# A nanobody against a DUF4031 domain

The target was a DUF4031 domain-containing protein from Betaproteobacteria.

Target sequence: MAVYVDDECIEWRGKVWCHMVADTPEELHIFAARIGLKRVWFQSQSNYPHYDITLSVRGRALQLGAILADRPTLLSCARELKRQIAVQQEVPAAQLTLVF

Starting nanobody, numbered sequentially along the chain: QVQLVESGGGLVQPGGRLRLSCAASGFTSRISLMQWYRQSPGTERELVAAISMRRGLTDYGDSVKGRFTISRDNAKTTVYLEMNSLKPEDTATYYCSADAGIRQYWGRGTQVTVSS

Co-folded model of the target and the binder:
Amino acid sequence: MAVYVDDECIEWRGKVWCHMVADTPEELHIFAARIGLKRVWFQSQSNYPHYDITLSVRGRALQLGAILADRPTLLSCARELKRQIAVQQEVPAAQLTLVF
Amino acid sequence: QVQLVESGGGLVQPGGRLRLSCAASGFTSRISLMQWYRQSPGTERELVAAISMRRGLTDYGDSVKGRFTISRDNAKTTVYLEMNSLKPEDTATYYCSADAGIRQYWGRGTQVTVSS
């Protein structure tokens, strides 16, 4: 299981940003929290779910075991994340409302 | 043999300037990103400056913005860090890094010491 970062640098609001994904949503969110990202920053509604990270955060991610990936790998991983998130959202609402 | 060779470090007084160079050689994949990091004893390594090699986009750590400038040569094999208005807080080992393909490469580092 792995966390991936790219080098597709995009300038926005005076900073340069790249992308972070992982093999599973659970790994992604645990790793993101470890490097100081907030869950609300996760781009869950994208066709390619991901976190946007600055180059500084990217450097910390790589130091903590994230893997540099090319664009095909990153996009394939993000598509699998979207599939897994969609499956998780199919949990019946009755199971979520039984407490109280 | 892939190599990143830093040079230009040294001892300088506060308010002084230095220029670091990082020469890349032996790469078989195109270099996409080159960066300068620094680390002082007892601290985490921090990003100082970065330049995307194809598009020339630059970014800087907050503590050096406005004082440091990253640039590259025409052949895109050497990057420079112009360091102006140096402060004692800038004392660190400065490391060059390059992303090429799916690998990240590091130089050995060069010492910068800012002291009276």
């Amino acid at each position: 299981m792995a966390v991936y970062v790219d080098d597709e640098c995009i300038e926005w609001r005076g900073k340069v940003w790249c992308h972070m994904v992982a093999d599973t949503p659970e790994e992604l969110h645990i790793f993101a929290a470890r490097i100081g990202l907030k869950r609300v920053w996760f781009q869950s509604q994208s066709n390619y779910p991901h976190y946007d990270i600055t180059l500084s955060v990217r450097g910390r991610a790589l130091q903590l075991g994230a893997i540099l990936a090319d664009r095909p790998t990153l996009l394939s991983c993000a598509r699998e994340l979207k599939r897994q998130i969609a499956v998780q959202q199919e949990v019946p609402a009755a199971q979520l409302t039984l407490v109280f | 043999q892939v190599q990143l060779v830093e040079s230009g470090g040294g001892l300088v007084q506060p308010g002084g300037r230095l220029r670091l160079s990082c020469a890349a050689s032996g790469f078989t994949s195109r270099i996409s990103l080159m960066q300068w990091y620094r680390q002082s004893p007892g601290t985490e390594r921090e990003l100082v400056a970065a330049i995307s090699m194809r598009r020339g986009l630059t970014d800087y750590g907050d503590s050096v913005k406005g004082r440091f400038t990253i640039s590259r040569d025409n052949a895109k094999t050497t990057v420079y860090l112009e360091m102006n208005s140096l402060k004692p807080e800038d004392t660190a080992t400065y490391y060059c890094s390059a992303d090429a393909g799916i690998r990240q490469y590091w130089g050995r580092g060069t010492q910068v010491t800012v002291s009276s």

Every structure and every effect on binding here came from a computer model, so they are presumably reasonable guesses, but none was measured.

## CDR3 and the surface around target Arg58

We begin with two substitutions in the nanobody, glutamine 35 to glutamate and isoleucine 102 to valine. This mutant was far less likely to bind, by the model, than the starting design. Gln35, in CDR1, had only grazed the target's Arg58, while Ile102, in CDR3, had rested against target Ala69 and Asp70. The mutant could not be placed on the target with confidence, so there were no new contacts to compare. Either the added charge or the shorter side chain could have been responsible, and the starting design remained the baseline.

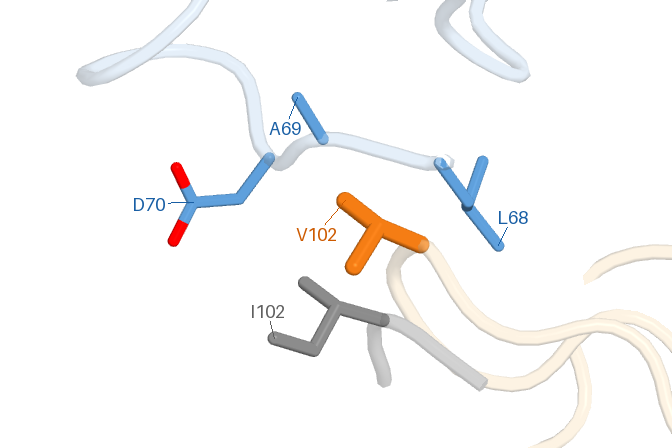
Isoleucine 102 to valine, laid onto the earlier pose near target Leu68, Ala69 and Asp70, with the old side chain gray, the new one orange and target residues blue. Dashes in these pictures mark polar contacts in a single prediction; the text follows the consensus of the predictions, so the two can differ.

Aspartate 99 to glutamate came together with isoleucine 102 to tyrosine, and the pair was predicted to bind more tightly. Asp99, also in CDR3, had formed a salt bridge with target Arg58 and leaned on Leu68, but it lay close to the like charge of target Asp7. Glu99 kept both favorable contacts without that close approach, perhaps because its extra methylene let the carboxylate sit elsewhere. Tyr102 met the same Ala69 and Asp70 as the isoleucine had, now with a broad ring. Neither substitution could be credited alone, and both entered the baseline.

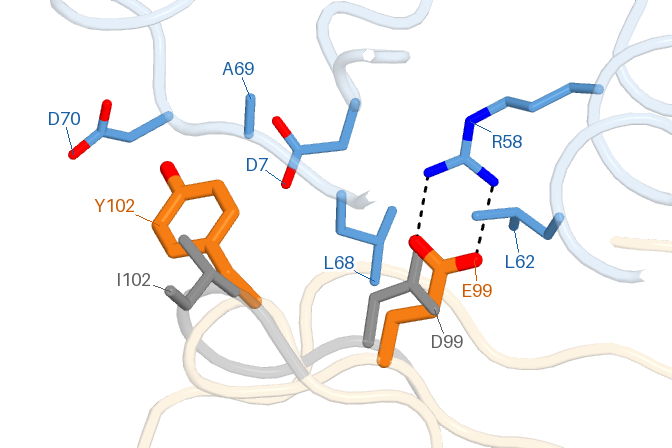
Aspartate 99 to glutamate and isoleucine 102 to tyrosine, with target Asp7, Arg58, Leu68, Ala69 and Asp70.

With glutamate 99 to tyrosine, predicted affinity was much lower, and the model found no convincing arrangement for the complex. A tyrosine might in principle cover target Leu68, but it cannot replace the salt bridge to Arg58. Lost charge and added bulk were both plausible causes, and Glu99 stayed.

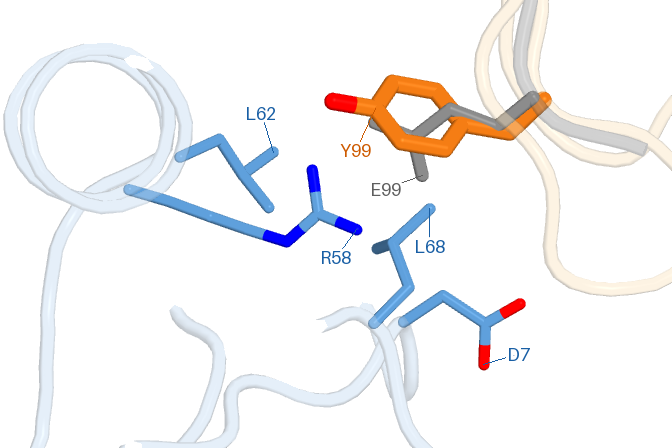
Glutamate 99 to tyrosine, laid onto the earlier pose beside target Asp7, Arg58 and Leu68.

Glutamate 99 to tryptophan was also predicted to bind far worse, again without a dependable pose. Aromatic rings often stack well on arginine, yet neither ring could stand in for the acid facing target Arg58. The baseline was unchanged.

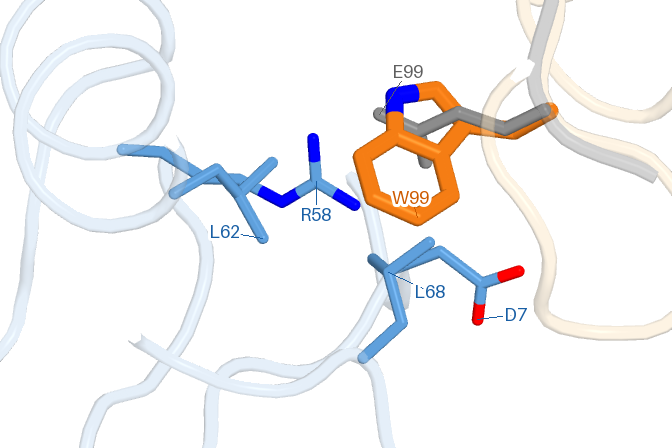
Glutamate 99 to tryptophan, superimposed on the earlier pose near target Arg58, Leu62 and Leu68.

## CDR2 at target Lys15 and Val16

Aspartate 59 to asparagine made the nanobody much less likely to bind, by the model. In the baseline, this CDR2 aspartate lay against target Lys15 and Val16 and hydrogen-bonded to the Val16 backbone. With asparagine, the model could not settle on a binding position. The two side chains are almost the same size, so the likely explanation was chemical: the amide removes the negative charge and trades a hydrogen-bond acceptor for a donor. Asp59 was retained.

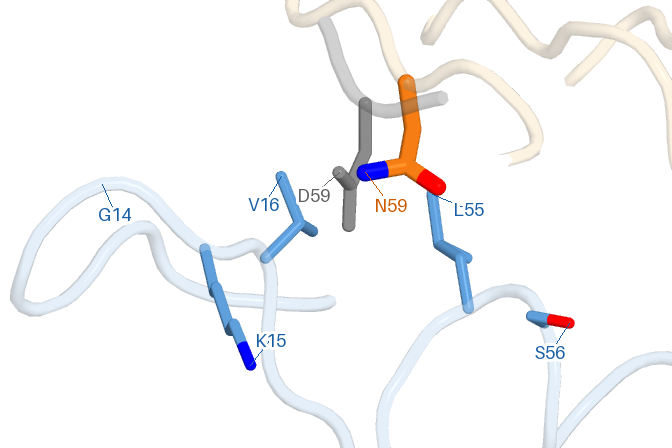
Aspartate 59 to asparagine, with target Lys15, Val16, Leu55 and Ser56.

## CDR1 and CDR3 around target Asp7

The next mutant combined leucine 33 to glutamine with arginine 103 to valine, and it was predicted to bind more weakly. Leu33, in CDR1, had only brushed target Cys9 and Arg58, whereas Gln33 hydrogen-bonded to Arg58. Position 103, in CDR3, had little contact with target Leu68 before or after.

Elsewhere, nanobody Tyr37 gained a hydrogen bond to the backbone of target Gly59, and nanobody Asp59 gained one to target Thr54. In the framework, Leu47 shifted from target Leu55 to Gly59, and Glu44 lost a salt bridge with target Arg60. New hydrogen bonds therefore did not guarantee a better prediction, possibly because polar groups must give up water to form them. The cost could not be assigned to either substitution, and neither was kept.

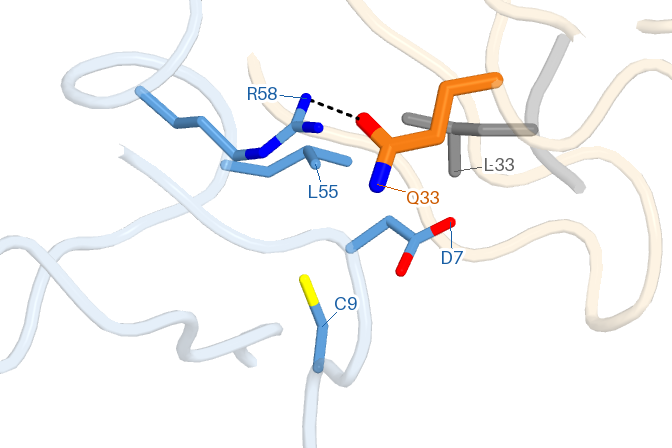
Leucine 33 to glutamine, among target Asp7, Cys9, Leu55 and Arg58.

For serine 32 to histidine, the model gave a far lower predicted affinity. Ser32, in CDR1, had hydrogen-bonded to target Asp7, and the mutant yielded no trustworthy complex. Histidine can donate a hydrogen bond too, but its rigid, mostly uncharged ring may have been unable to present one at a suitable angle. Ser32 stayed in the baseline.

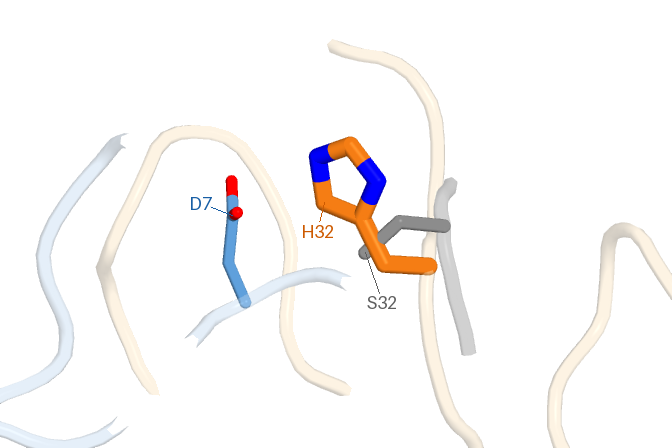
Serine 32 to histidine, next to target Asp7.

Serine 32 to glycine, paired with glutamate 99 to lysine, was predicted to bind much more weakly and could not be positioned reliably. Glycine removed the hydroxyl that had bonded to target Asp7, and lysine put a positive charge where an acid had paired with target Arg58. Either could have been enough, so the mutant did not tell us how glycine alone would fare. Both were dropped.

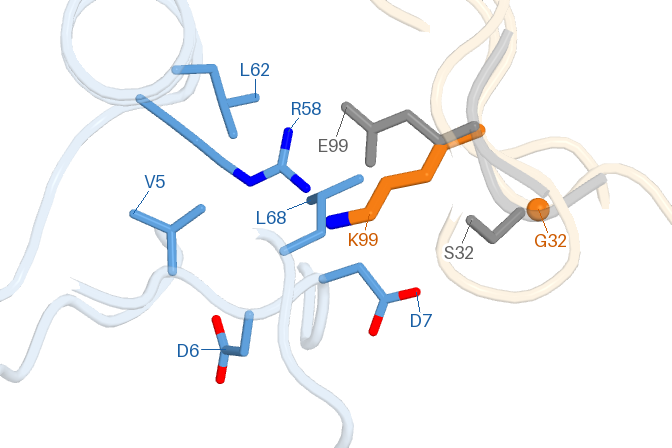
Serine 32 to glycine and glutamate 99 to lysine, laid onto the earlier pose near target Asp7, Arg58 and Leu68.

When tyrosine 102 to threonine was combined with arginine 103 to phenylalanine, predicted affinity was lower. Tyr102 had covered target Ala69 and Asp70, while the smaller threonine sat against Leu68 and Ala69. Phe103, like the arginine before it, scarcely reached Leu68. Meanwhile, the nanobody's Glu99 came close to the like charge of target Asp7. A small shift of CDR3 may have brought that repulsion back, though we could not say which substitution caused it. The baseline held.

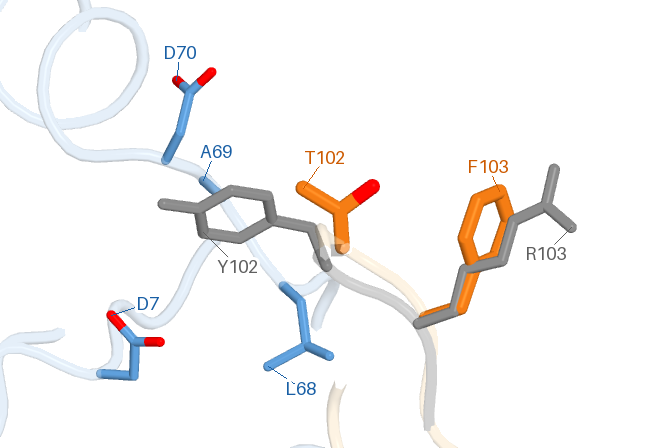
Tyrosine 102 to threonine and arginine 103 to phenylalanine, with target Asp7, Leu68, Ala69 and Asp70.

## The CDR2 edge and the contact with target Asp7

Threonine 58 to tyrosine, in CDR2, was predicted to bind better. Both side chains made only glancing contact with target Val16. The nearby nanobody residue Arg55 moved its hydrogen bond from the backbone of target Cys9 to that of Glu8, exchanging like for like. These contacts did not explain the gain, although an indirect effect on the loop's shape was possible. Tyr58 joined the baseline.

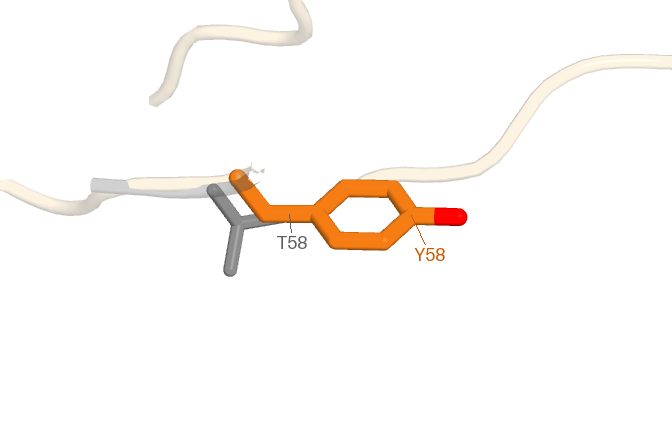
Threonine 58 to tyrosine, with no target residue close enough to be drawn.

Serine 32 to lysine was more likely to bind, by the model. The serine's hydrogen bond to target Asp7 became a salt bridge. Lysine is both flexible and positively charged, which probably let it pair with this acid where histidine had not.

The surrounding contacts shifted as well. Nanobody Leu33 settled against target Leu55, and Tyr37 both hydrogen-bonded to the target's Gly59 backbone and met Gln63. In exchange, nanobody Arg45 lost its backbone hydrogen bond to Gln63, Leu47 left Leu55, and Ser52 left Cys9. The gain may have reflected this reseating as well as the salt bridge. Lys32 was carried forward.

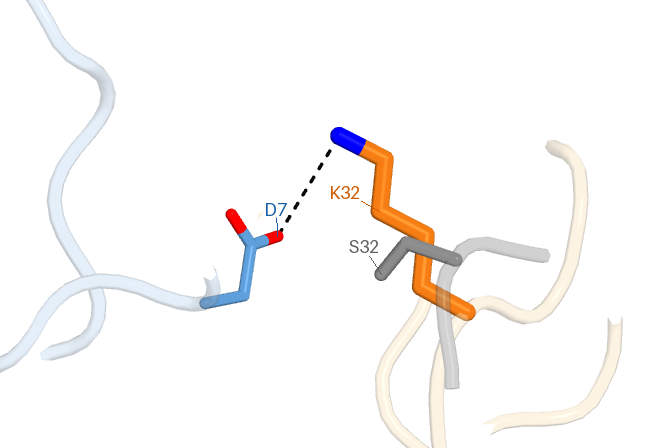
Serine 32 to lysine, beside target Asp7.

## CDR3 at target Leu68 to Asp70

Tyrosine 102 to valine was predicted to bind far more weakly. In this baseline the ring spanned target Leu68, Ala69 and Asp70, and valine kept Ala69 and Asp70 but lost Leu68. Because the substitution came alone, it showed that tyrosine was strongly preferred to valine here, probably for its greater surface. Reaching Leu68 need not have been the whole reason, since threonine had touched it in a mutant also predicted to bind worse. Tyr102 stayed.

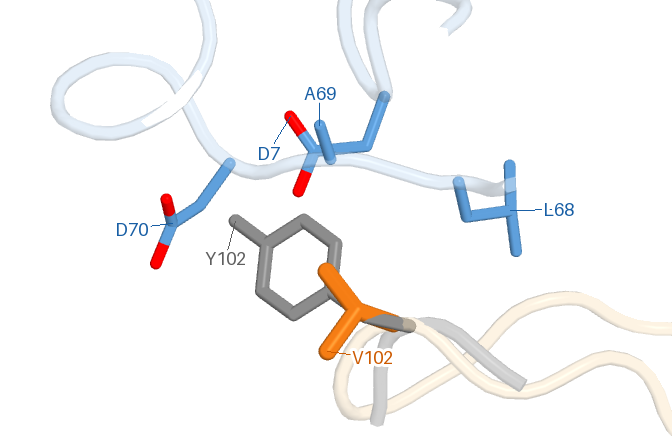
Tyrosine 102 to valine, with target Leu68, Ala69 and Asp70.

## CDR2 between the target's strand and helix

Aspartate 59 to asparagine, now on the newer baseline, was once more far less likely to bind, by the model. The aspartate had different partners by this point: it lay against target Leu55 and Ser56, in a helix, and hydrogen-bonded to both the backbone and the side chain of Ser56. The asparagine mutant again had no credible pose. The same result in two modelled settings suggested a need for the carboxylate, even though its exact partner was less certain. Asp59 remained.

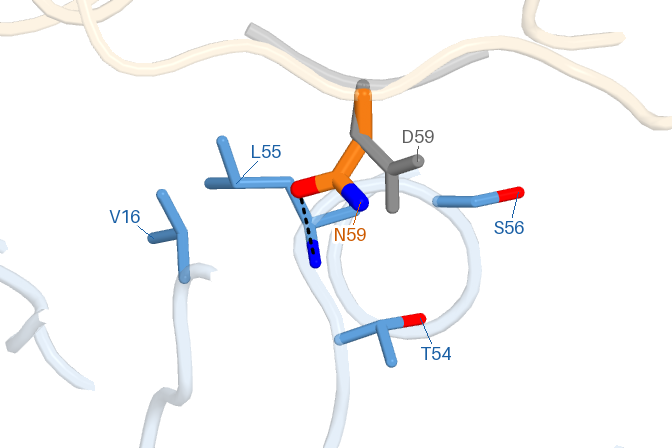
Aspartate 59 to asparagine, near target Val16, Thr54, Leu55 and Ser56.

Predicted affinity was lower for leucine 57 to phenylalanine. The leucine had nestled against target Glu11 and Val16, both in strands, and the ring met the same residues. However, nanobody Ala50 lost contact with target Leu55, and nanobody Arg55 lost the hydrogen bond it was again making to the Cys9 backbone. The larger ring may have nudged CDR2 out of place, and it was not adopted.

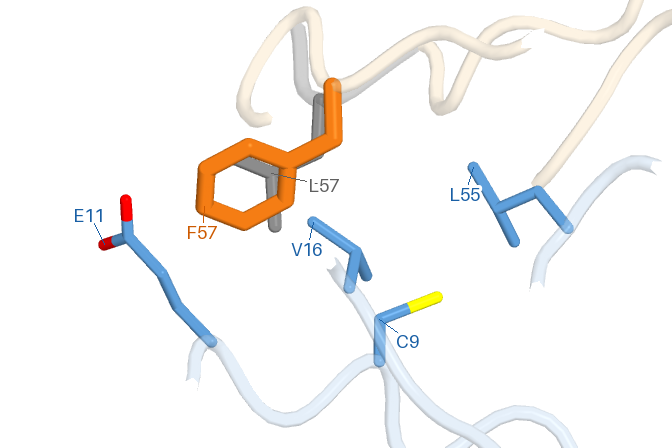
Leucine 57 to phenylalanine, with target Cys9, Glu11, Val16 and Leu55.

## Positions 99 and 57 across the interface

Glutamate 99 to alanine was predicted to bind much worse. The salt bridge with target Arg58 and the contact with Leu68 both disappeared, leaving a methyl group only just within reach of Asp7 and Arg58. Nanobody Lys32 lay more closely against target Asp7, but Tyr37 lost Gln63 and Arg55 lost its bond to the Cys9 backbone. Alanine adds no bulk, so crowding could not account for every loss at this position. The simplest inference was that the acid mattered, and Glu99 was kept.

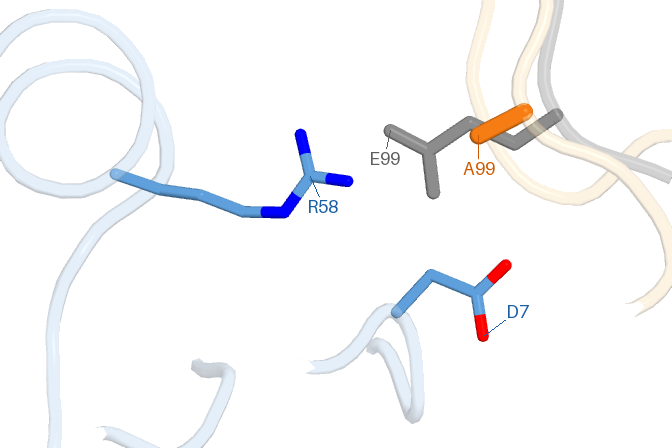
Glutamate 99 to alanine, with the old binder laid onto the new pose beside target Asp7 and Arg58.

With leucine 57 to glutamate, the nanobody was far less likely to bind, by the model. Where leucine had fitted against target Glu11 and Val16, glutamate merely skimmed them and Cys9. Nanobody Leu47 regained target Leu55, and Asp59 returned to Val16 and its backbone, but Leu33 lost Leu55, and Tyr37 lost Gln63 and its hydrogen bond to Gly59. An acid probably suited neither the nonpolar valine nor the like-charged Glu11. Leu57 stayed.

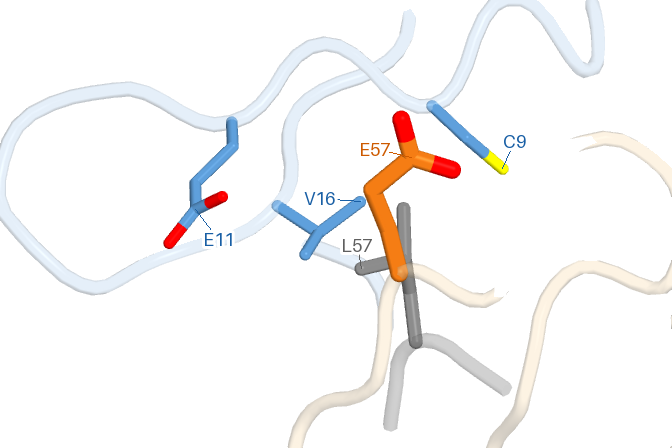
Leucine 57 to glutamate, with target Cys9, Glu11 and Val16.

## What the target wants from a binder

The best design overall carried serine 32 to lysine, threonine 58 to tyrosine, aspartate 99 to glutamate and isoleucine 102 to tyrosine. It was predicted to bind far better than the starting nanobody, and its interface was modelled with confidence.

Final sequence: QVQLVESGGGLVQPGGRLRLSCAASGFTSRIKLMQWYRQSPGTERELVAAISMRRGLYDYGDSVKGRFTISRDNAKTTVYLEMNSLKPEDTATYYCSAEAGYRQYWGRGTQVTVSS

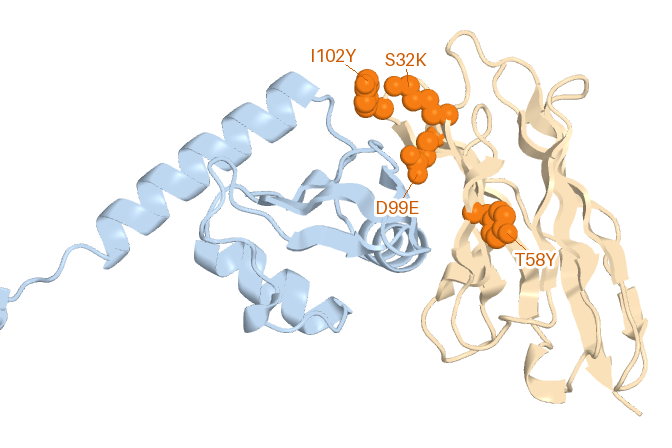
The whole final complex, with the target pale blue, the nanobody pale orange and the side chains that differ from the start as orange spheres.

The predictions favored complementary charges at the target's Asp7 and Arg58, supplied by a lysine at nanobody position 32 and a glutamate at 99. They also favored aspartate at 59, hydrogen-bonding to target Ser56, a broad tyrosine at 102 over target Leu68 to Asp70, and a medium-sized hydrophobic leucine at 57 against target Glu11 and Val16. Tyrosine at 58 helped for reasons the contacts left unclear.

Other nanobody residues supported these in the model. Leu33 and Ala50 met target Leu55, and Arg55 paired with target Glu11. Framework residues Tyr37, Arg45 and Leu47, along with Gln104 of CDR3, lined the target helix from Ser56 to Gln63.

The predictions argued against histidine at 32, asparagine at 59, valine at 102, and phenylalanine or especially glutamate at 57. At 99, they disfavored every substitution tried that gave up the negative charge facing target Arg58.